# Substitutions in a minibinder against a DUF1579 protein

The target was a DUF1579 domain-containing protein from Actinomycetes.

Target sequence: MNDFDFLVGTWDVINRWRRDFIDESAEWMEEFPSVLTSTSHLENRANFSECIYPTRGFSAITLRFYDPKTELWSDYWASQRHPGVIAAPVVGRIEDGRGEFHGADVQDGVPVKVRFIWSDITANSAEWEQAMSVDAGKTWITNWTSSLRRHS

Starting minibinder: MREALKSDPDIAEVLRVKSAAARRKVAKRLGHDRMTEIYRVLAANGYGVRLMMVDEELLADDV

Computed backbone of the complex, before any changes:
């Protein structure tokens, strides 16, 4: 239930995107900064964050909800550029400074699975990555990395 | 439902593209406001839209 207590506060973040999220040969783009703020809600059953990307001209939010029946968190993302759209959740938990979150997304058109990994979590630093699979989880293409350093 | 979604020719086209280049070409032709409407409808009907939204974000950042 306290999986995201470490995140509460303000962070300076360095991000990298792969230019094509599902092509392992695509180049990595130039690093770009963001500022992440996070707060706890609903007596530790919810976590909220806002990430501001000044060089890319938008902000996004993340809502995280704890389910006491499963002991898992659901992580929802929404971008300022797409009002009213909430991305399908990834589900998982964090334990011992590491967590994996998975979205089971089987759809017509582009059948893509999504994975987040939180790792190397300390009081003042953390690592996060996103990967996608186009082969039902047999191989994964990492396409977004973030290195977090607590701001203060 | 999902079958009714595919009666919209724009949604049907979005669902059939399979590469980043093709997704960006469709998004550029339809425009941002129309694509946002499509993403909203798709997400409400259980489609994953994260990949499509990020491809459009990359188009906006194309230097």
């Amino acid at each position: 239930m306290n999986d995201f207590d470490f995140l509460v506060g303000t962070w300076d973040v360095i991000n990298r995107w792969r230019r094509d999220f599902i092509d392992e040969s695509a180049e990595w783009m130039e690093e770009f900064p963001s500022v992440l703020t996070s707060t706890s809600h609903l007596e530790n059953r919810a976590n909220f964050s806002e990430c501001i990307y000044p060089t890319r001209g938008f902000s996004a939010i993340t809502l995280r909800f704890y389910d006491p029946k499963t002991e898992l968190w659901s992580d929802y993302w929404a971008s300022q550029r797409h009002p009213g759209v909430i991305a399908a959740p990834v589900v998982g938990r964090i334990e011992d400074g590491r967590g994996e979150f998975h979205g089971a997304d089987v759809q017509d058109g582009v059948p893509v699975k999504v994975r987040f990994i939180w790792s190397d979590i300390t009081a003042n630093s953390a690592e996060w990555e996103q990967a996608m699979s186009v082969d039902a989880g047999k191989t994964w293409i990492t396409n977004w990395t973030s290195s977090l350093r607590r701001h203060s | 439902m999902r079958e009714a979604l595919k009666s919209d020719p724009d949604i049907a086209e979005v669902l059939r593209v399979k590469s980043a280049a093709a997704r960006r070409k469709v998004a550029k032709r339809l425009g941002h406001d129309r694509m946002t409407e499509i993403y909203r409808v798709l997400a409400a009907n259980g489609y994953g839209v994260r990949l499509m939204m990020v491809d459009e974000e990359l188009l906006a950042d194309d230097v």

All structures and binding outcomes here were computed, and none was measured in an experiment.

## Trial 1

The binder's leucine 15 was changed to asparagine, glycine 46 to asparagine and glutamate 57 to valine. The prediction was that this hurt binding relative to the parent, the best design so far, and the variant was dropped.

In the parent, Glu57, on helix 5, lay against the target's Trp17, hydrogen-bonded to Ser79 and formed a salt bridge with Arg81. Valine can make neither side-chain bond. The binder's Leu15 had only grazed the target and Gly46 had no lasting contact, so Glu57 was the likeliest cause, although the variant could not be placed reliably on the target.

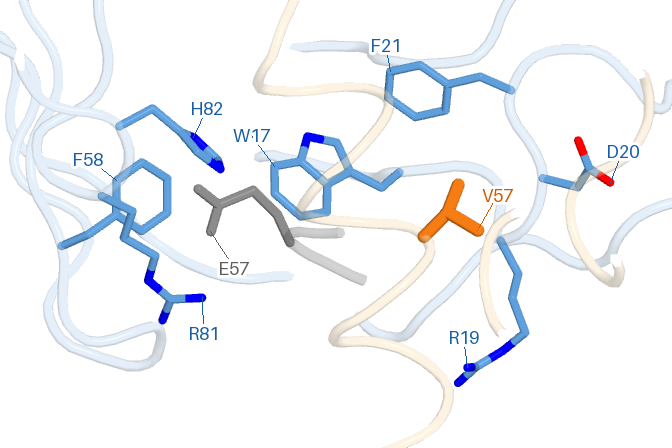
Glutamate 57 to valine, overlaid on the parent's pose near the target's Trp17, Phe58 and Arg81, with the old side chain gray, the new one orange and target residues blue. Only one of the repeated predictions is pictured each time, with dashes for its possible hydrogen bonds; the description keeps to bonds found in a majority of the models.

## Trial 2

This trial changed valine 17 to isoleucine, threonine 36 to tyrosine and leucine 58 to glutamine. Binding was expected to be far weaker than the parent's, so none was kept.

The binder's Leu58, on helix 5, had rested against the target's Trp17, Arg19 and Met29, a largely greasy surface that may suit polar glutamine poorly. On helix 4, bulky tyrosine may have crowded the target's His82, which Thr36 had touched. Binder Val17 had no steady partner. No trustworthy pose emerged to test these ideas.

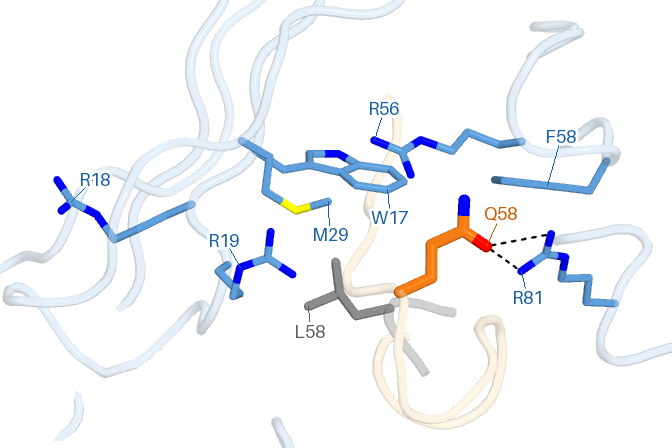
Leucine 58 to glutamine, with the target's Trp17, Arg19 and Met29.

## Trial 3

The substitutions were histidine 32 to proline, leucine 51 to serine and aspartate 55 to methionine. The computed binding call was a large gain, and this variant became the parent.

On helix 5, Asp55 had sat near the target's Asp20, like charge against like. Met55 removed that pairing and lay against the target's aromatic Phe21. Leu51 had touched the target's Ile22 and Met132, whereas Ser51 hydrogen-bonded to Gln107 and, through its backbone, to Asp105. On helix 4, Pro32 gave up histidine's bond to the backbone of target Arg81 and only brushed His82.

The pose also shifted. Binder Arg23 gained a salt bridge with target Asp108, Thr36 a hydrogen bond to His82 and Val49 a contact with Ala87, while binder Asp61 lost its salt bridge with Arg56. Relief of repulsion and new bonds plausibly helped, but no substitution could be credited alone.

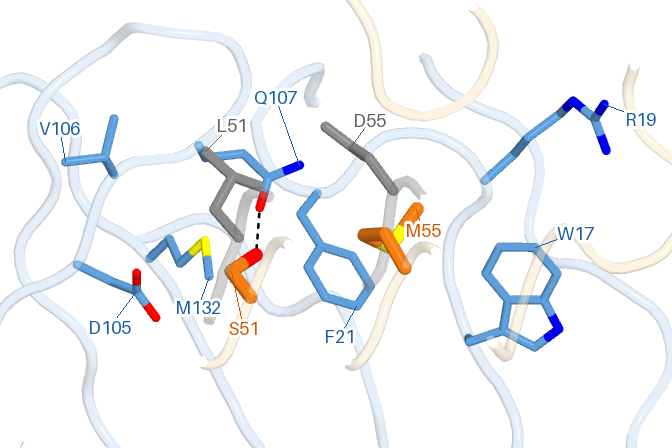
Leucine 51 to serine and aspartate 55 to methionine, with the target's Phe21, Asp105, Gln107 and Met132.

## Trial 4

Glutamate 56 became phenylalanine and glutamate 57 became aspartate. Carrying both, the binder was predicted to attach less firmly, and the parent stayed.

On helix 5, Glu56 had hydrogen-bonded to the target's His82, but Phe56 found no stable partner. Asp57 bonded to His82 in its place, abandoning Glu57's contact with target Phe58 and salt bridge with Arg81. Aspartate kept the charge but, being a carbon shorter, may have lacked the reach.

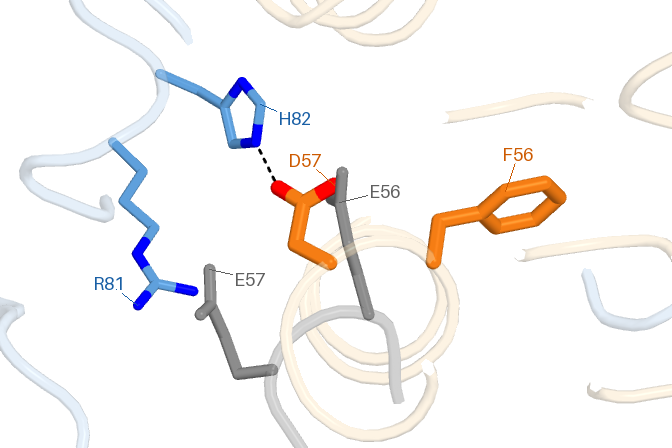
Glutamate 56 to phenylalanine and glutamate 57 to aspartate beside the target's Arg81 and His82, with the parent overlaid on the new pose.

## Trial 5

Arginine 50 was changed to glutamine and leucine 58 to isoleucine. The modeled complex suggested looser binding, so both were discarded.

Arg50, on helix 5, had stretched along the target's Trp77, Ala87 and Phe116 and hydrogen-bonded to Gln130. The shorter Gln50 touched only Trp77 and Ala87. Binder Ile58 still met the target's Trp17 and Phe21, but exchanged Phe32, Arg56 and Trp144 for Arg19 and Met29, losing a backbone bond to Arg56. Either reach at 50 or shape at 58 could have mattered.

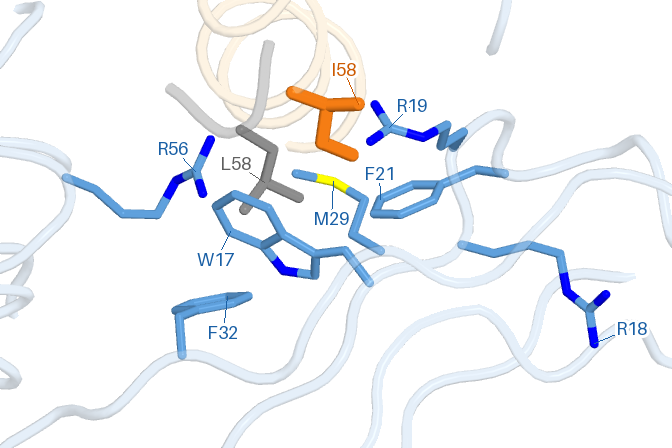
Leucine 58 to isoleucine, with the target's Trp17, Phe21, Met29, Phe32 and Arg56.

## Trial 6

This trial changed leucine 59 to aspartate and aspartate 62 to glutamate. The interface was predicted to bind better, and both passed into the new parent.

In the binder's tail, Asp62 had no steady contact, whereas the longer Glu62 formed a salt bridge with the target's Arg56. At the end of helix 5, Asp59 gave up leucine's contact with target Trp17. Elsewhere, binder Met55 gained a contact with Gln107. The new charge pair was a plausible source of the gain, though it was not tested alone.

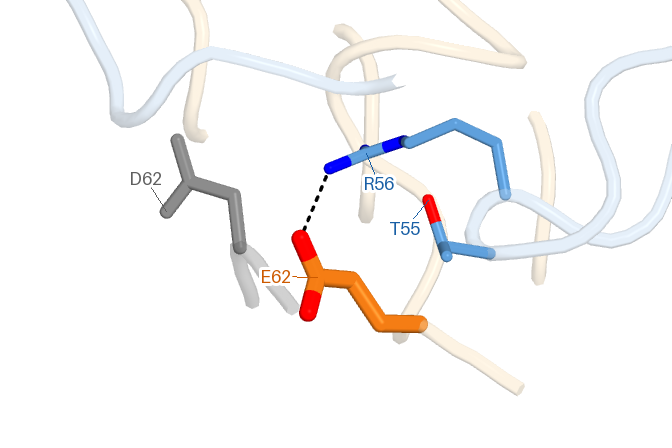
Aspartate 62 to glutamate beside the target's Thr55 and Arg56, with the previous parent overlaid on the new pose.

## Trial 7

The substitutions were arginine 23 to glutamate, tyrosine 39 to phenylalanine and arginine 50 to glutamate. In the prediction they hurt binding badly and were dropped.

Reversing the charge of Arg23, on helix 3, would turn its salt bridge with the target's Asp108 into repulsion. Glu50 lacked arginine's long reach across the target's Trp77 and Phe116. Phe39 kept the ring that had met the target's His82 and Val85, losing only a hydroxyl. With no dependable pose, the charge reversals remained only suspects.

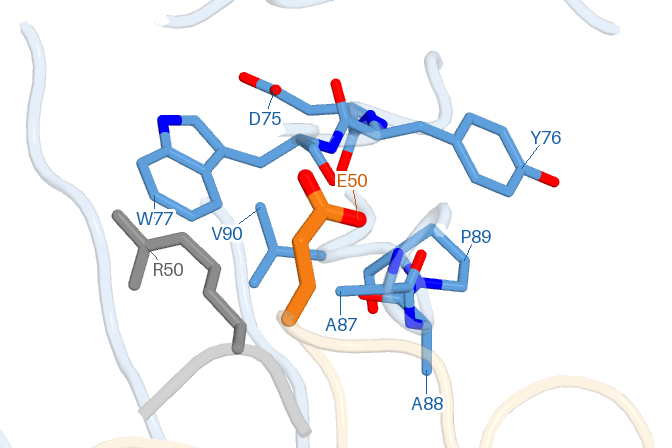
Arginine 50 to glutamate, overlaid on the parent's pose near the target's Asp75, Trp77 and Ala87.

## Trial 8

Serine 51 became asparagine, leucine 58 became valine and valine 63 became asparagine. Expected binding was much weaker than the parent's, and the variant was set aside.

Asn51 kept the backbone bond to the target's Asp105 and touched Phe21 and Met132, but lost serine's bond to Gln107. The smaller Val58 no longer reached target Met29 or bonded to Arg56. At the binder's tip, Val63 had touched target Gly57 and paired backbones with Thr55, while Asn63 made no lasting contact. Binder Arg50 also lost its bond to Gln130, so the cost may have been spread widely.

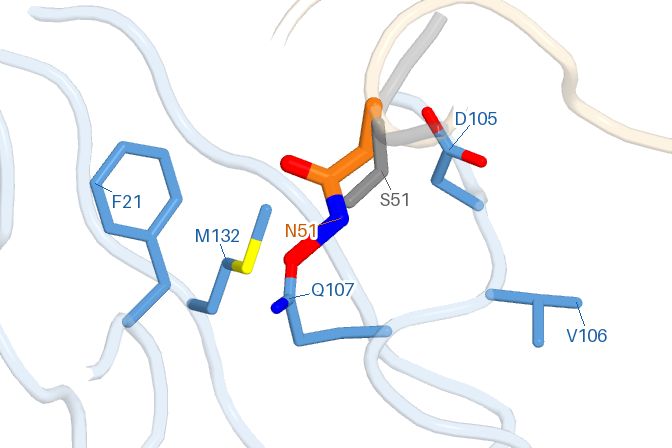
Serine 51 to asparagine, with the target's Phe21, Asp105, Gln107 and Met132.

## Trial 9

This trial changed arginine 40 to alanine, tyrosine 47 to arginine and arginine 50 to glutamate. The predicted call was a large loss, leaving the parent in place.

Binder Arg40 had only skimmed the target's Gly84 and Val85. Tyr47, in the loop before helix 5, had covered target Val106, a nonpolar partner probably better suited to a ring than a charge. Glu50 recurred from trial 7, and again the variant had no reliable placement, which cast suspicion on it without isolating it.

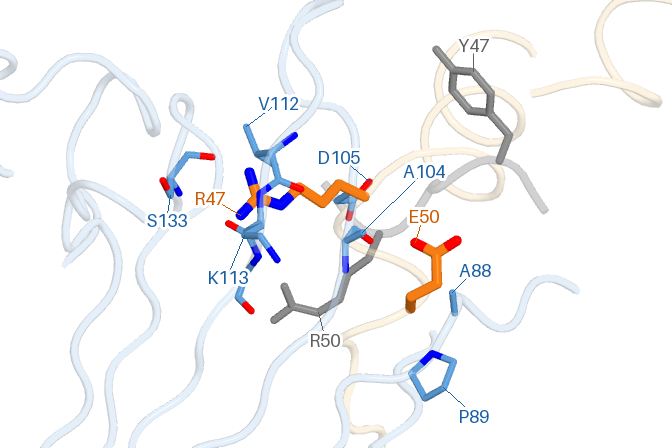
Tyrosine 47 to arginine and arginine 50 to glutamate, overlaid on the parent's pose near the target's Ala88, Asp105 and Val114.

## Trial 10

Leucine 58 was changed to arginine and glutamate 62 to aspartate. With these, the binder was predicted to attach far less firmly, and neither was kept.

Arg58 hydrogen-bonded to the backbones of the target's Arg18 and Arg19, but lost leucine's contact with Phe21 and backbone bond to Arg56. It also brought positive charge near those arginines. The shortened Asp62 lost the salt bridge with target Arg56, supporting the idea that this position needed glutamate's length.

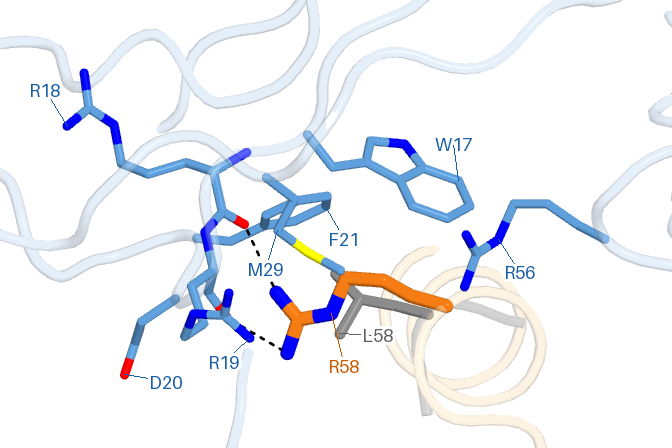
Leucine 58 to arginine, with the target's Trp17, Arg18, Arg19, Met29 and Arg56.

## Trial 11

The substitutions were arginine 23 to phenylalanine and leucine 58 to arginine. The model suggested much looser binding, so the parent stood.

Uncharged Phe23 could not form arginine's salt bridge with the target's Asp108 and found no other steady partner. Arg58 again bonded to the target backbone at Arg18 and Arg19, this time keeping Phe21 but losing Met29 and Arg56. Binder Glu56 also stopped resting against the target's Arg81 and His82. The new hydrogen bonds apparently did not repay these losses.

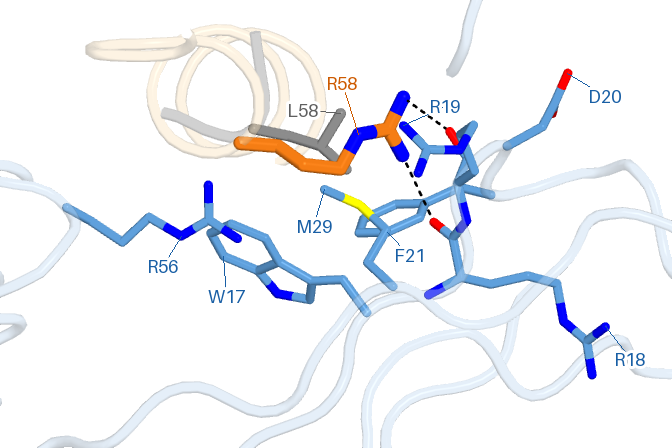
Leucine 58 to arginine, with the target's Trp17, Arg18, Arg19 and Phe21.

## Trial 12

Tyrosine 39 became glutamine, tyrosine 47 became leucine and glutamate 57 became threonine. The interface was computed to bind far worse, and the variant was discarded.

The binder lost the rings that had lain against the target's His82 and Val85 (Tyr39) and Val106 (Tyr47). Short, neutral Thr57 could not sustain the salt bridge with target Arg81. Any of these could have mattered, and the pose was too uncertain to tell which.

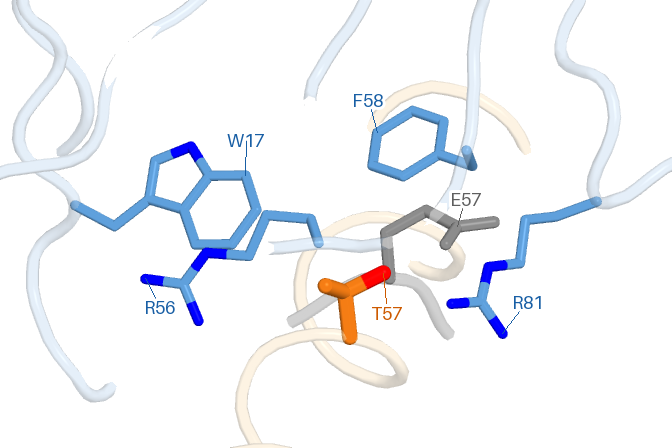
Glutamate 57 to threonine, with the target's Trp17, Arg56, Phe58 and Arg81.

## Trial 13

This trial changed tyrosine 47 to aspartate, glutamate 57 to tyrosine and glutamate 62 to isoleucine. Predicted binding suffered greatly, and none was carried forward.

The binder's Glu57 and Glu62 had paired with the target's Arg81 and Arg56, and neither replacement carried a charge. Asp47 put a small acid where a ring had covered target Val106. Losing both salt bridges was a reasonable explanation, though no credible complex was available to check it.

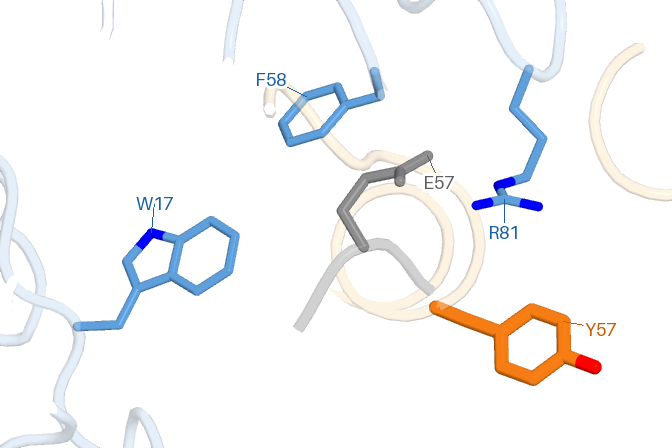
Glutamate 57 to tyrosine, overlaid on the parent's pose near the target's Trp17, Phe58 and Arg81.

## Trial 14

Leucine 58 was changed to arginine and alanine 60 to aspartate. Binding was expected to be weaker than the parent's, so both were dropped.

Arg58 repeated its bonds to the backbones of target Arg18 and Arg19, while losing Phe21 and Met29. In the binder's tail, Asp60 touched target Met29 in place of alanine's backbone bond to Arg56. Binder Arg23 also lost its salt bridge with Asp108. The contacts did not clearly explain why this setback was smaller than with the other Arg58 variants.

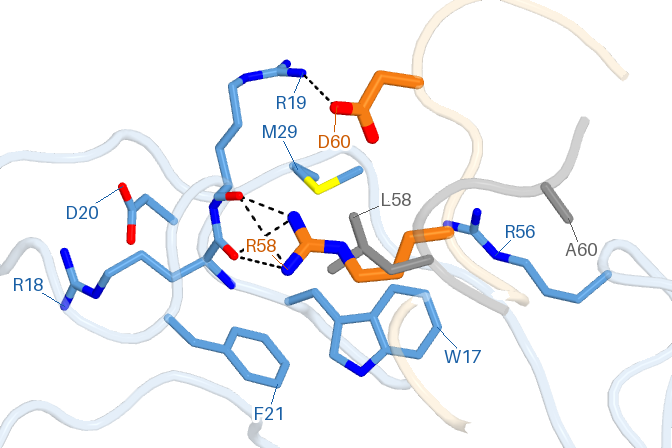
Leucine 58 to arginine and alanine 60 to aspartate, with the target's Trp17, Arg19, Met29 and Arg56.

## Trial 15

The substitutions were arginine 40 to glutamine and glutamate 56 to methionine. The modeled binding call was a large loss, and the parent was retained.

On helix 4, Gln40 settled against the target's Val85, which arginine had only grazed, while binder Tyr39 lost that contact. Met56 still touched target His82, but lost glutamate's hydrogen bond to it and the contact with Arg81. As in trial 4, a nonpolar residue at 56 seemed a poor match for these polar partners.

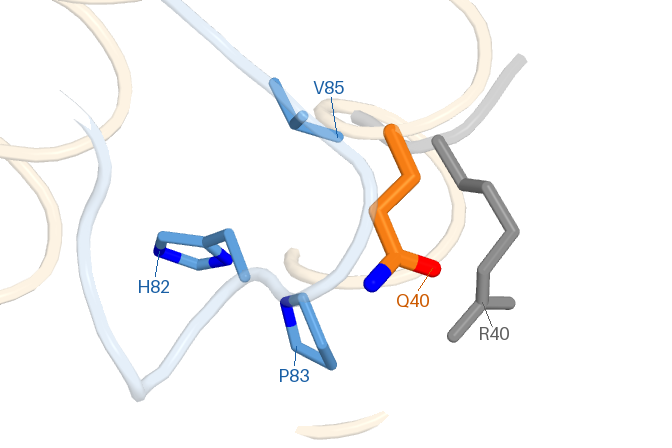
Arginine 40 to glutamine near the target's His82, Pro83 and Val85, with the parent overlaid on the new pose.

## Trial 16

Tyrosine 39 became leucine, arginine 50 became lysine and glutamate 56 became leucine. Carrying these, the binder was predicted to hold much less firmly, and they were not kept.

The binder adopted a different pose. Leu39 and Leu56 left the target's His82 for Phe65 and Leu42, respectively. Lys50 had no steady contact, despite keeping the positive charge. Arginine's flat, hydrogen-bonding end may have mattered beyond charge, but the other substitutions could also have moved the binder.

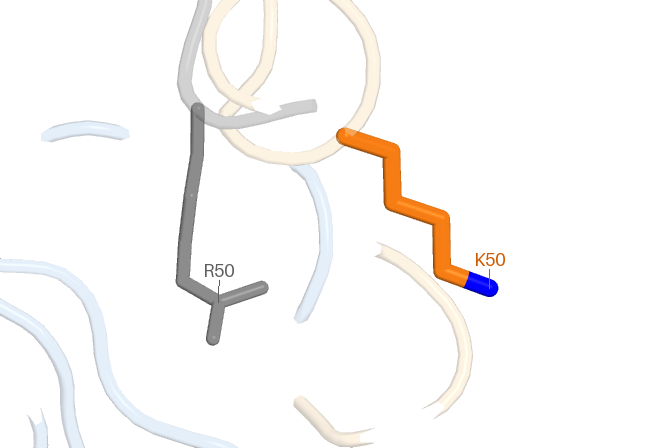
Arginine 50 to lysine, with the parent overlaid on the new pose and no target residue near enough to be drawn.

## The final design

The best design came from trial 6, with a confidently modeled interface and far better predicted binding than the start. It carried histidine 32 to proline, leucine 51 to serine, aspartate 55 to methionine, leucine 59 to aspartate and aspartate 62 to glutamate.

Final sequence: MREALKSDPDIAEVLRVKSAAARRKVAKRLGPDRMTEIYRVLAANGYGVRSMMVMEELDADEV

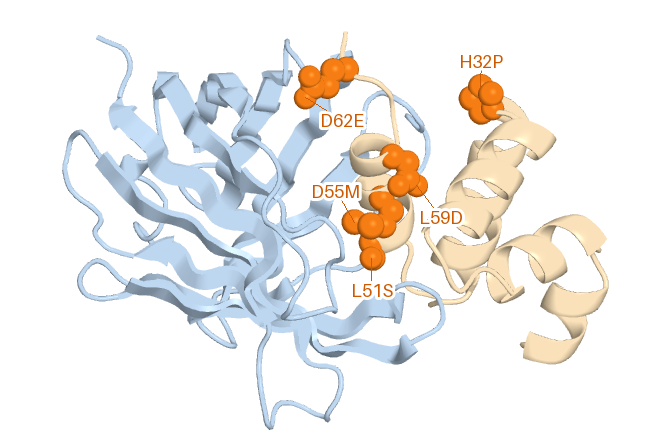
The whole final complex, with the target pale blue, the binder pale orange and side chains that differ from the start as orange spheres.

## What this target wants from a binder

Every trial combined substitutions, so these preferences were inferred. The predictions favored an interface carried by binder helix 5, with nonpolar side chains facing the target's aromatic residues: Met53 and Val54 on Trp77, Met55 on Phe21, and Leu58 on Trp17 and Phe21. They also favored arginine at 50, reaching across Trp77 and Phe116 to Gln130, and a small polar serine at 51 beside Asp105 and Gln107.

Around that core, they favored binder glutamates at 56, 57 and 62 for the target's His82, Arg81 and Arg56, and arginine at 23 for Asp108. Binder tyrosines at 39 and 47 covered the target's Val85 and Val106.

The predictions argued against an acid at binder position 55 near target Asp20, against shortening or neutralizing the glutamates, and against replacing Arg50 or Leu58. Even variants with similar residues, such as lysine for arginine or isoleucine for leucine, fared worse, suggesting that length and shape mattered alongside charge.